Engineer: A leucine in a loop of the target, a bacterial winged helix-turn-helix transcriptional regulator, touches both CDR1 and CDR3 of our starting nanobody.

The target sequence is: MPDGPPTWHFLSNHAHVLISIAVDPDLTVRELAQHIGITERAVIRIIGELDEGGFLERTREGRRNHYEVHLDRPLRHPVEAHCTVGDLVQMHLKEEMAGQEG

The nanobody starts as: QVQLVESGGGSVQAGGSLRLSCAASGNTYVRLYLGWFRQGPGKEREGVASINRGSGKTYYTDSVKGRFTISQDNAKNTIYLQMNSLKPEDTAMYFCAGAATVSRRFLDPDRFDYWGRGTQVTVSS

Computed backbone of the complex, before any changes:
Amino acid sequence: MPDGPPTWHFLSNHAHVLISIAVDPDLTVRELAQHIGITERAVIRIIGELDEGGFLERTREGRRNHYEVHLDRPLRHPVEAHCTVGDLVQMHLKEEMAGQEG
Amino acid sequence: QVQLVESGGGSVQAGGSLRLSCAASGNTYVRLYLGWFRQGPGKEREGVASINRGSGKTYYTDSVKGRFTISQDNAKNTIYLQMNSLKPEDTAMYFCAGAATVSRRFLDPDRFDYWGRGTQVTVSS
């Protein structure tokens, strides 16, 4: 692949949003948008679609909303439906690579 | 099937220290969010400390802040609770718990789905 920005990515922006919230449910819409490189409006739409699909839920705690991500929920497409949201998040975390730096 | 096994409980004088261990086995993805809970005599189960292993963030109930430390072993599916400056009020059955849902309700027992059998901690004056 060229060294410049790629024209496609292996994971959709739905996956990017879901992983980012699962890793840090305190992230704001602005932080998610900046982190992923999409608009805040796109983040809000994607969160709504993930909520409708049952992959996350919005709950209210005081005057802030936060998100709950269901790690045991199977992935959507039949090709990967034997895997869960938790498997997707775990693939992202790379804990073994971080430990090797020490 | 997820299994959680606590160890390290015992009796100690006030001001002393104990270290609890929780070995987790089974489904690896549900071990991303683990916590310690306790239930004293005649009391409801309450959250003590939890860790989001994805972010590394830790959470503590106010009464243990500065005295207790939750930690994890990167090579094992094990978390620890280092309990320093123990008080008689810390006497309780301590439970390890895991969640299939990541949320900001990180000390709410209703958000945890898997539970160990518990280990007793007794702090005498």
């Amino acid at each position: 692949m060229p060294d410049g920005p790629p024209t496609w990515h292996f994971l959709s922006n739905h996956a990017h949003v879901l992983i980012s919230i699962a890793v840090d449910p305190d992230l704001t819409v602005r932080e998610l948008a900046q982190h992923i490189g999409i608009t805040e409006r796109a983040v809000i739409r994607i969160i709504g679609e993930l909520d409708e699909g049952g992959f996350l839920e919005r709950t209210r705690e005081g005057r802030r909303n936060h998100y709950e991500v269901h790690l045991d929920r199977p992935l959507r497409h039949p090709v990967e439906a034997h895997c869960t949201v938790g498997d997707l998040v775990q693939m992202h975390l790379k804990e073994e690579m971080a430990g090797q730096e020490g | 099937q997820v299994q959680l096994v606590e160890s390290g409980g015992g009796s100690v004088q006030a001001g002393g220290s104990l270290r609890l261990s929780c070995a987790a086995s089974g489904n690896t993805y549900v071990r991303l969010y683990l916590g310690w809970f306790r239930q004293g005599p005649g009391k409801e189960r309450e959250g003590v400390a939890s860790i989001n292993r994805g972010s590394g963030k830790t959470y503590y109930t106010d009464s243990v802040k500065g005295r207790f430390t939750i930690s994890q072993d990167n090579a094992k599916n094990t978390i620890y609770l280092q309990m320093n400056s123990l008080k008689p009020e810390d006497t309780a059955m301590y439970f390890c718990a895991g969640a299939a849902t990541v949320s900001r309700r990180f000390l709410d027992p209703d958000r945890f789905d898997y539970w160990g059998r518990g280990t007793q901690v007794t702090v005498s004056s």

Analyst: That is target L71, with each chain numbered sequentially rather than by an antibody scheme. CDR3 pairs with its backbone and that of target V69, and the site also includes the acidic D24, D26 and E68. However plausible they sound, all the structures and binding effects here are computed, not measured.

Engineer: Each design builds on the best so far, the template. What does G54->R/V102->G do to the starting nanobody?

Analyst: It is predicted to impair binding. In the template, G54 in CDR2 grazes target V23 and L93, while V102 in CDR3 rests against target A22, P25 and L71. The mutant has no reliable placement. Losing valine's nonpolar side chain may matter, but the two mutations can't be separated.

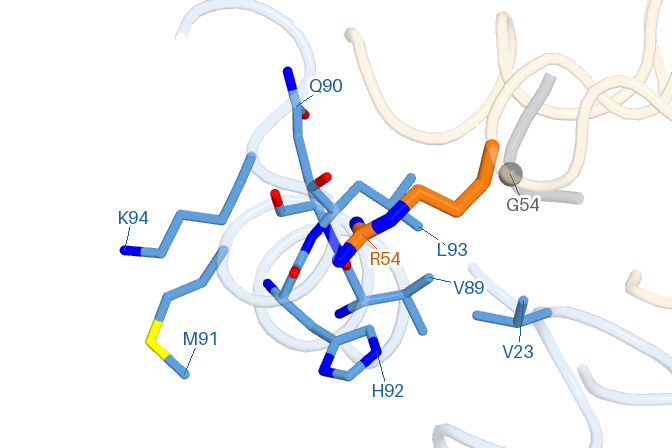
G54->R laid onto the template's pose, with the old side chain gray, the new one orange and target residues, including V23 and L93, blue. Only one of the repeated predictions is pictured each time, with dashes for its possible hydrogen bonds; the text counts only contacts that most of the models share.

Engineer: What about Y29->H/G54->R/S55->F?

Analyst: It comes out behind in the prediction. Y29 in CDR1 originally lies against target L71, D72, T84 and G86, and S55 in CDR2 against target V23. Two bulkier CDR2 residues might crowd that helix, though the model settles on no arrangement that could show it.

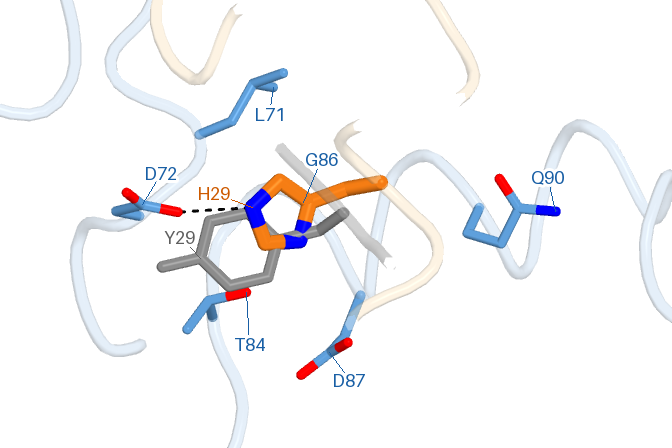
Y29->H beside target L71, D72, T84 and G86.

Engineer: And T101->W/S103->N, both in CDR3?

Analyst: The pair is computed to be unfavorable. Both original residues touch target E68, and T101 hydrogen-bonds to target H70. The new contacts are uncertain, but tryptophan may be too large beside this strand.

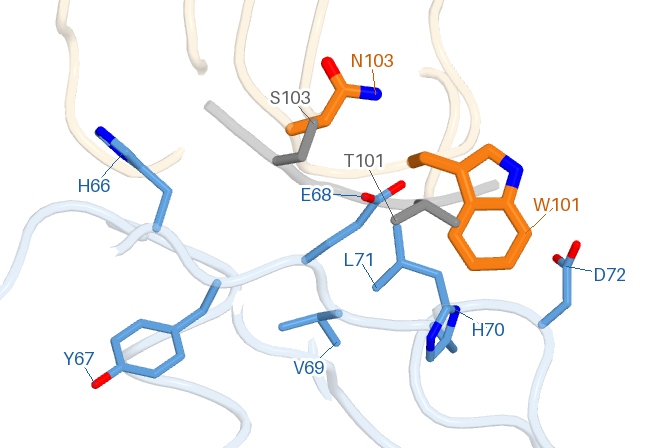
T101->W/S103->N near target E68 and H70.

Engineer: How does Y29->F/R104->G fare?

Analyst: Predicted binding is about unchanged, so the template stays. F29 still touches target L71 and G86. In CDR3, glycine gives up R104's salt bridge to target D26, but also its closeness to the positive target R64. The nanobody shifts, gaining contacts with target Q90 and A22 while its T101 loses E68 and H70, so gains and losses may cancel.

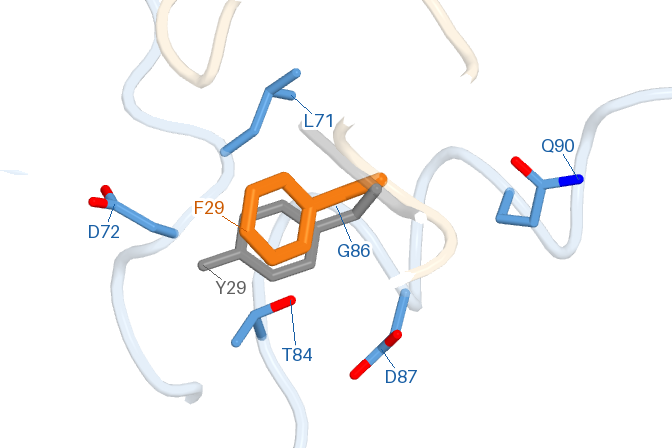
Y29->F near target L71 and G86.

Engineer: What happens with S55->G/K57->R/V102->I?

Analyst: This is predicted to improve binding and becomes the template. I102 keeps the backbone bond to target V69 and the packing against A22 and L71, though not P25. R57 in CDR2 pairs with target D24 alone, where lysine also reaches D26, and G55 only brushes target V23. Isoleucine may fill its nonpolar spot better, but the contacts don't explain the gain.

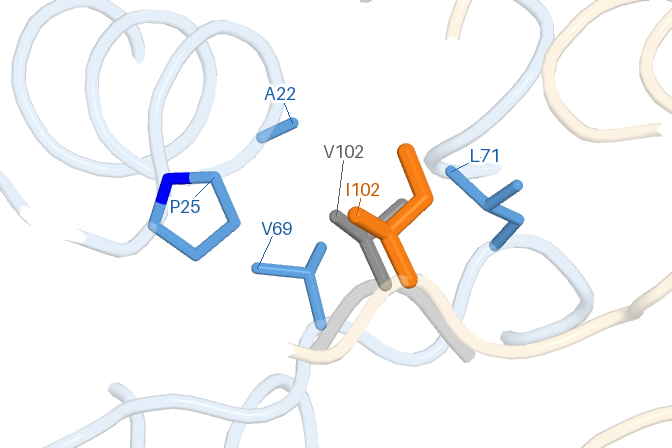
V102->I among target A22, P25, V69 and L71.

Engineer: And Y29->N/R104->D?

Analyst: It comes out ahead in the prediction, and both mutations carry forward. Where tyrosine simply leans on target L71 and D72, N29 hydrogen-bonds to the L71 backbone and to D72, T84 and Q90. Binder T28 also gains bonds to Q90, losing one to target D87. D104 keeps a hydrogen bond to target H66 but trades the D26 salt bridge for a like-charge pairing. The CDR1 network plausibly outweighs that cost.

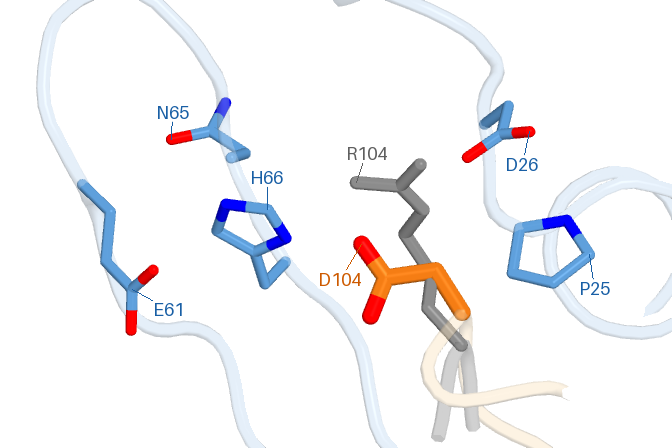
R104->D near target P25, D26 and H66.

Engineer: What about R31->K/F106->L?

Analyst: It is predicted to impair binding severely. Position 31 in CDR1 hardly meets the target either way. F106 in CDR3 covers target P25 and D26, whereas leucine makes no lasting contact. Losing the ring is the likelier cause, and a new salt bridge from binder R57 to D26 doesn't compensate.

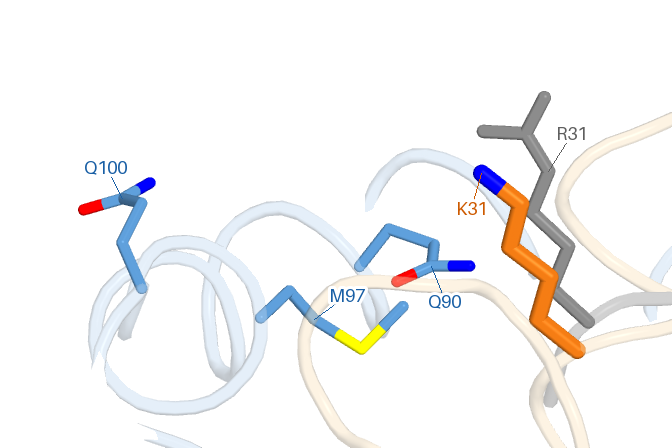
R31->K with target Q90, M97 and Q100.

Engineer: How about R53->N/D104->Q?

Analyst: That is computed to be unfavorable. Q104 replaces the like-charge pairing at target D26 with a hydrogen bond, which looks helpful, but binder F106 loses its D26 contact. Position 53 in CDR2 only skims target L93 before and after. The contacts give no clear explanation.

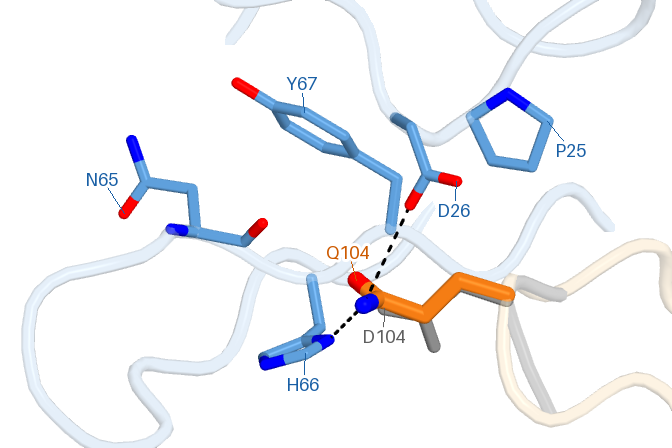
D104->Q beside target P25, D26 and H66.

Engineer: And N29->L/R57->H/T101->S?

Analyst: It comes out far behind in the prediction. Leucine can't make N29's side-chain hydrogen bonds, and binder T28 loses its bonds to target Q90. H57 touches target D24 without the salt bridge. S101 adds a hydrogen bond to target E68, apparently too little to offset those polar losses.

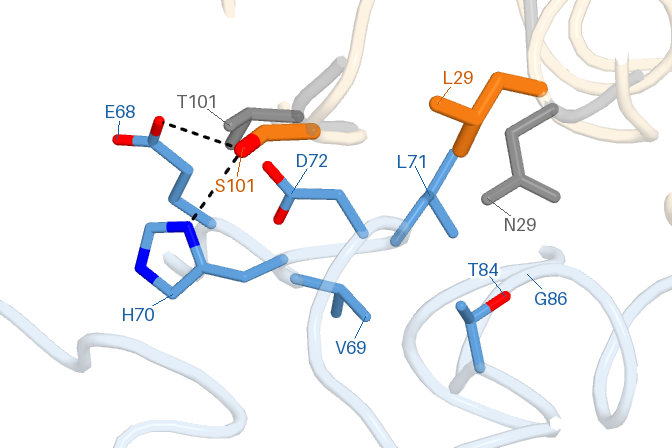
N29->L/T101->S with target E68, H70, L71 and D72.

Engineer: What does R57->K/S103->E do?

Analyst: It is computed to be strongly unfavorable. The template holds R57 against target D24 and S103 against target E68, but the mutant can't be placed with confidence. Glutamate beside E68 suggests repulsion, though lysine may contribute.

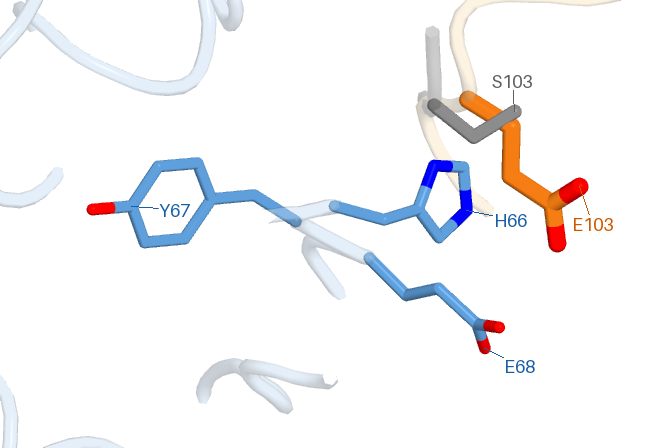
S103->E near target H66, Y67 and E68.

Engineer: And N52->R/G55->V, in CDR2?

Analyst: This is predicted to impair binding greatly. N52's hydrogen bond to the target A22 backbone gives way to arginine resting on target P25, while V55 still scarcely reaches target V23. Binder L32, R57 and F106 each lose some packing, so the added bulk may disturb the wider fit.

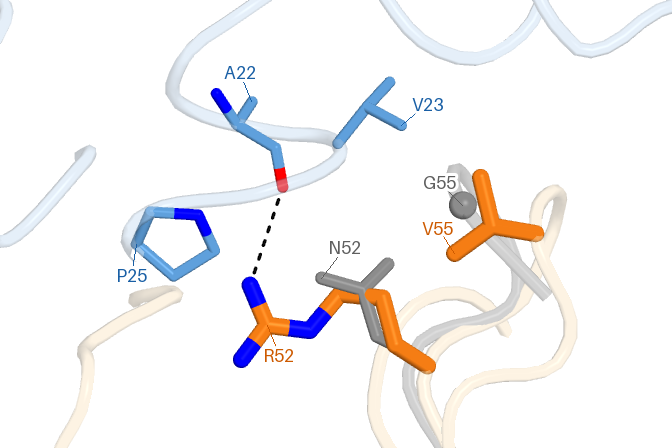
N52->R/G55->V beside target A22, V23 and P25.

Engineer: What about T101->S/F106->Y?

Analyst: The pair is computed to be favorable and joins the template. S101 keeps the hydrogen bond to target H70 and adds one to E68. Y106 keeps a ring against target P25 and D26 and adds a hydrogen bond to D26. Either may help, since hydroxyls suit these acidic partners.

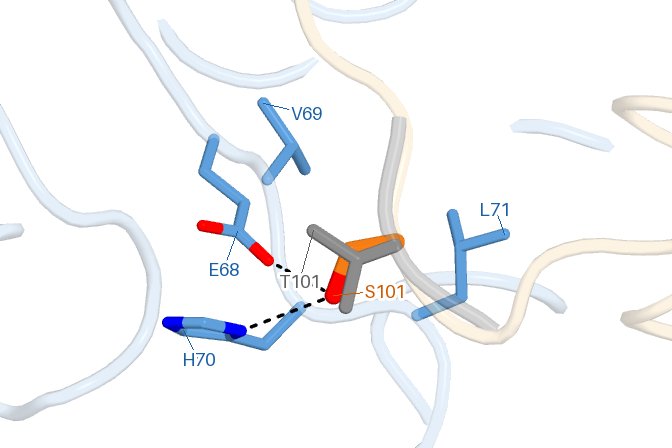
T101->S beside target E68 and H70.

Engineer: How does G55->E/R57->S/S103->G fare?

Analyst: In the prediction it comes out far behind, with no dependable binding geometry. It removes the side chains that meet target D24 and E68 and adds an acid near target V23. A more negative CDR2 probably suits the neighboring aspartates poorly.

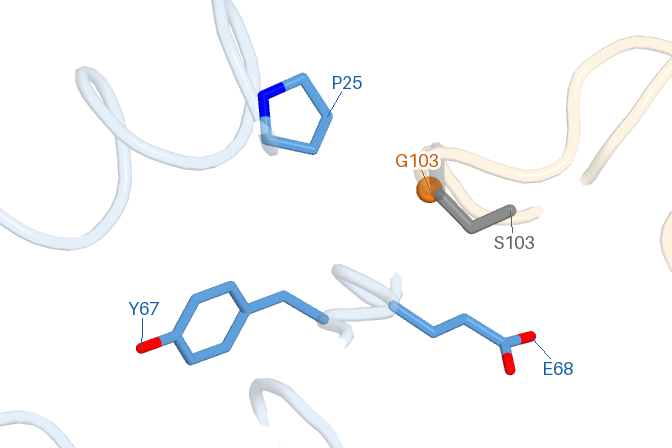
S103->G with target P25, Y67 and E68.

Engineer: And D104->Y/Y106->R?

Analyst: It is predicted to impair binding. Y104 gains a backbone bond to target Y67, and R106 forms a salt bridge with target D26. However, the ring packing at 106 disappears, and binder S101 lets go of target E68 as binder S103 bonds to it. The lost contacts may be worth more than the new ones.

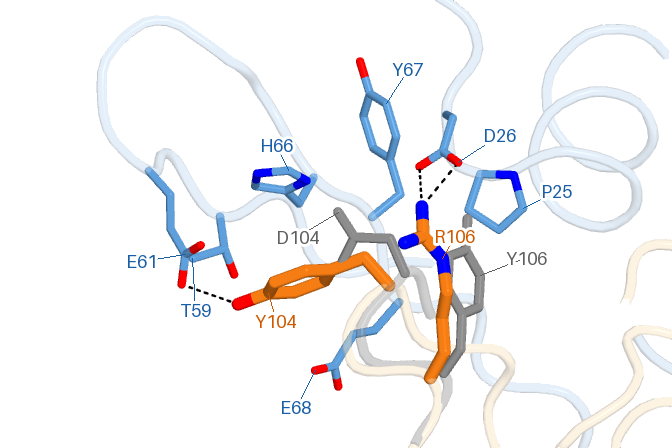
D104->Y/Y106->R near target D26, H66, Y67 and E68.

Engineer: What about S101->N/Y106->V/Y114->I, all in CDR3?

Analyst: The set is computed to be highly unfavorable, and no trustworthy complex emerges. Y114 hardly reaches target D72, so I suspect the changes to S101, which bonds to target E68 and H70, and Y106, which covers target P25 and D26.

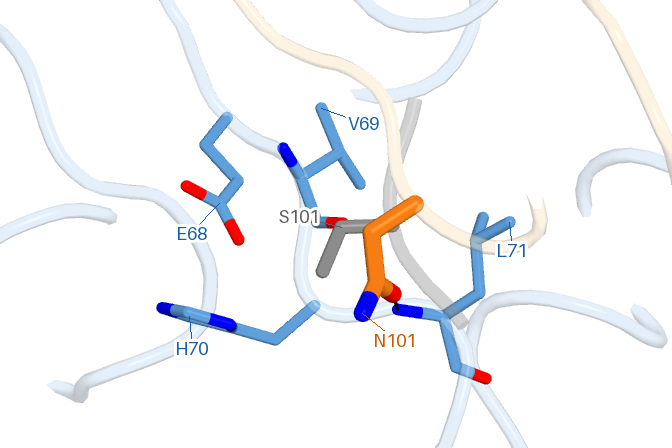
S101->N near target E68 and H70.

Engineer: And R57->Y/I102->F?

Analyst: That comes out far behind in the prediction, with its placement unresolved. Tyrosine can't reproduce the salt bridge to target D24, and phenylalanine may overfill isoleucine's space between target A22 and L71.

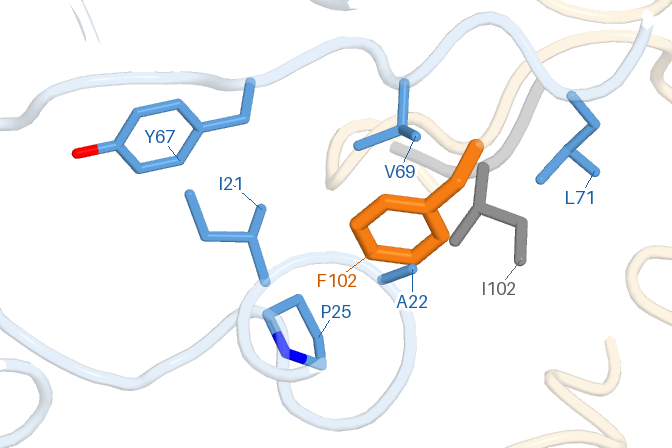
I102->F among target A22, P25, V69 and L71.

Engineer: What does R57->K/S103->E do now that the template carries S101 and Y106?

Analyst: Again it is predicted to impair binding severely, with no convincing pose. The template's added hydrogen bonds apparently can't make up for altering the partners of target D24 and E68.

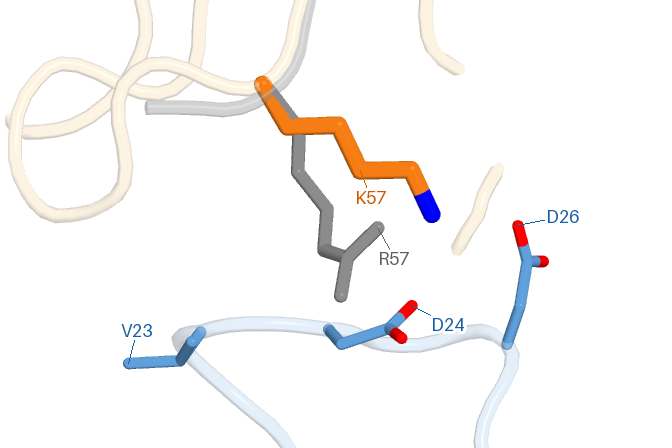
R57->K laid onto the template's pose, near target V23, D24 and D26.

Engineer: How about T28->E/G54->A?

Analyst: It is predicted to improve binding and becomes the template. A54 sets a methyl against target V23, which glycine only grazes. E28 in CDR1 keeps the backbone hydrogen bond to target Q90 but sits near the acidic target D87, and binder N52 loses a bond to the V23 backbone. The new packing may outweigh both, though alanine is never tested alone.

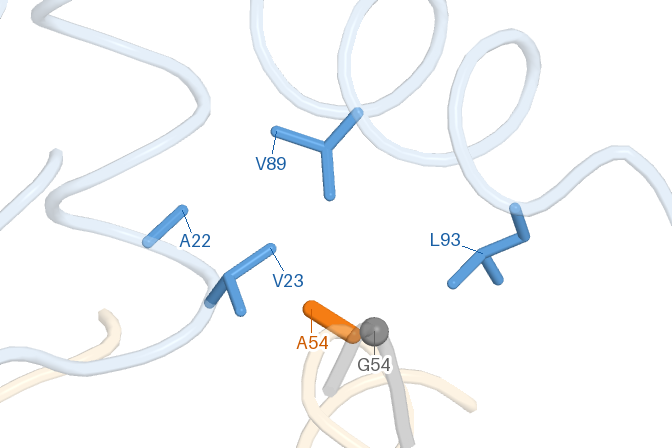
G54->A near target A22, V23, V89 and L93.

Engineer: And A100->S/S103->T, in CDR3?

Analyst: It comes out about level in the prediction, so the template stands. S100 keeps alanine's backbone bond to target L71, and T103 still touches target E68. Binder R111 loses its salt bridge to E68, perhaps balanced by binder E28 no longer sitting close to target D87.

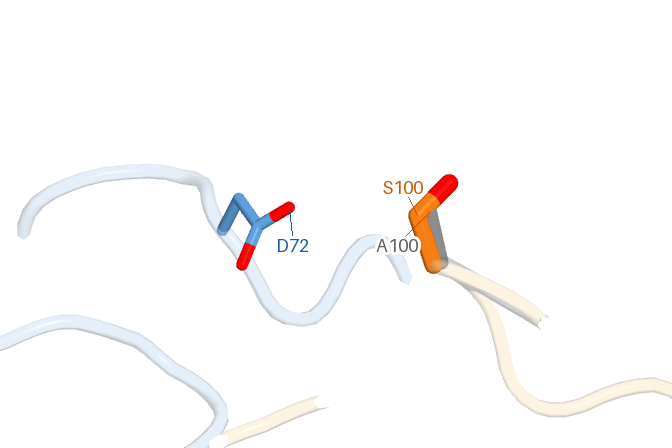
A100->S beside target D72.

Engineer: Which design is best overall?

Analyst: The one carrying T28->E/Y29->N/G54->A/S55->G/K57->R/T101->S/V102->I/R104->D/F106->Y. It comes out far ahead of the start in the prediction, with a confidently modelled interface.

Its sequence is: QVQLVESGGGSVQAGGSLRLSCAASGNENVRLYLGWFRQGPGKEREGVASINRAGGRTYYTDSVKGRFTISQDNAKNTIYLQMNSLKPEDTAMYFCAGAASISDRYLDPDRFDYWGRGTQVTVSS

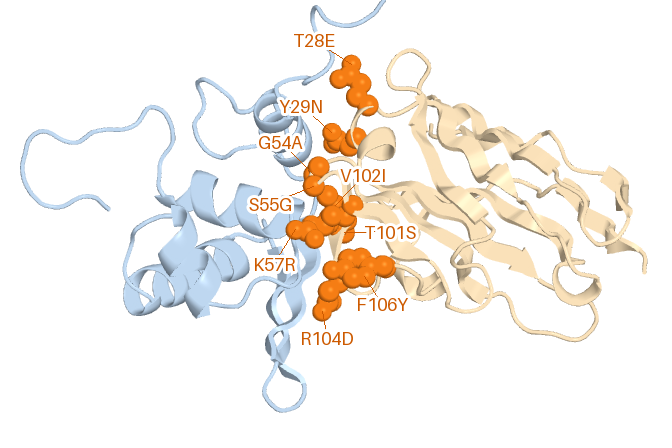
The final complex, with the target pale blue, the binder pale orange and side chains that differ from the start as orange spheres.

Engineer: So what does this target want from a binder?

Analyst: The predictions favor a CDR3 whose backbone at 100 and 102 pairs with target L71 and V69, with a branched nonpolar side chain at 102. They favor small hydroxyl residues at 101 and 103 beside target E68, and an aromatic ring at 106 that can hydrogen-bond to target D26. In the other loops they favor asparagine at 29 for its polar network, asparagine at 52 for the target backbone, small residues at 54 and 55 by target V23, and arginine at 57 for target D24. Position 104 needn't form a salt bridge.

Since the mutations come in groups, each preference is an inference. On that basis, avoid bulky residues at 52, 54, 55 and 101, glycine or phenylalanine at 102, and an acid at 103, and avoid giving up the hydrogen bonds at 29, the charge at 57 or the ring at 106.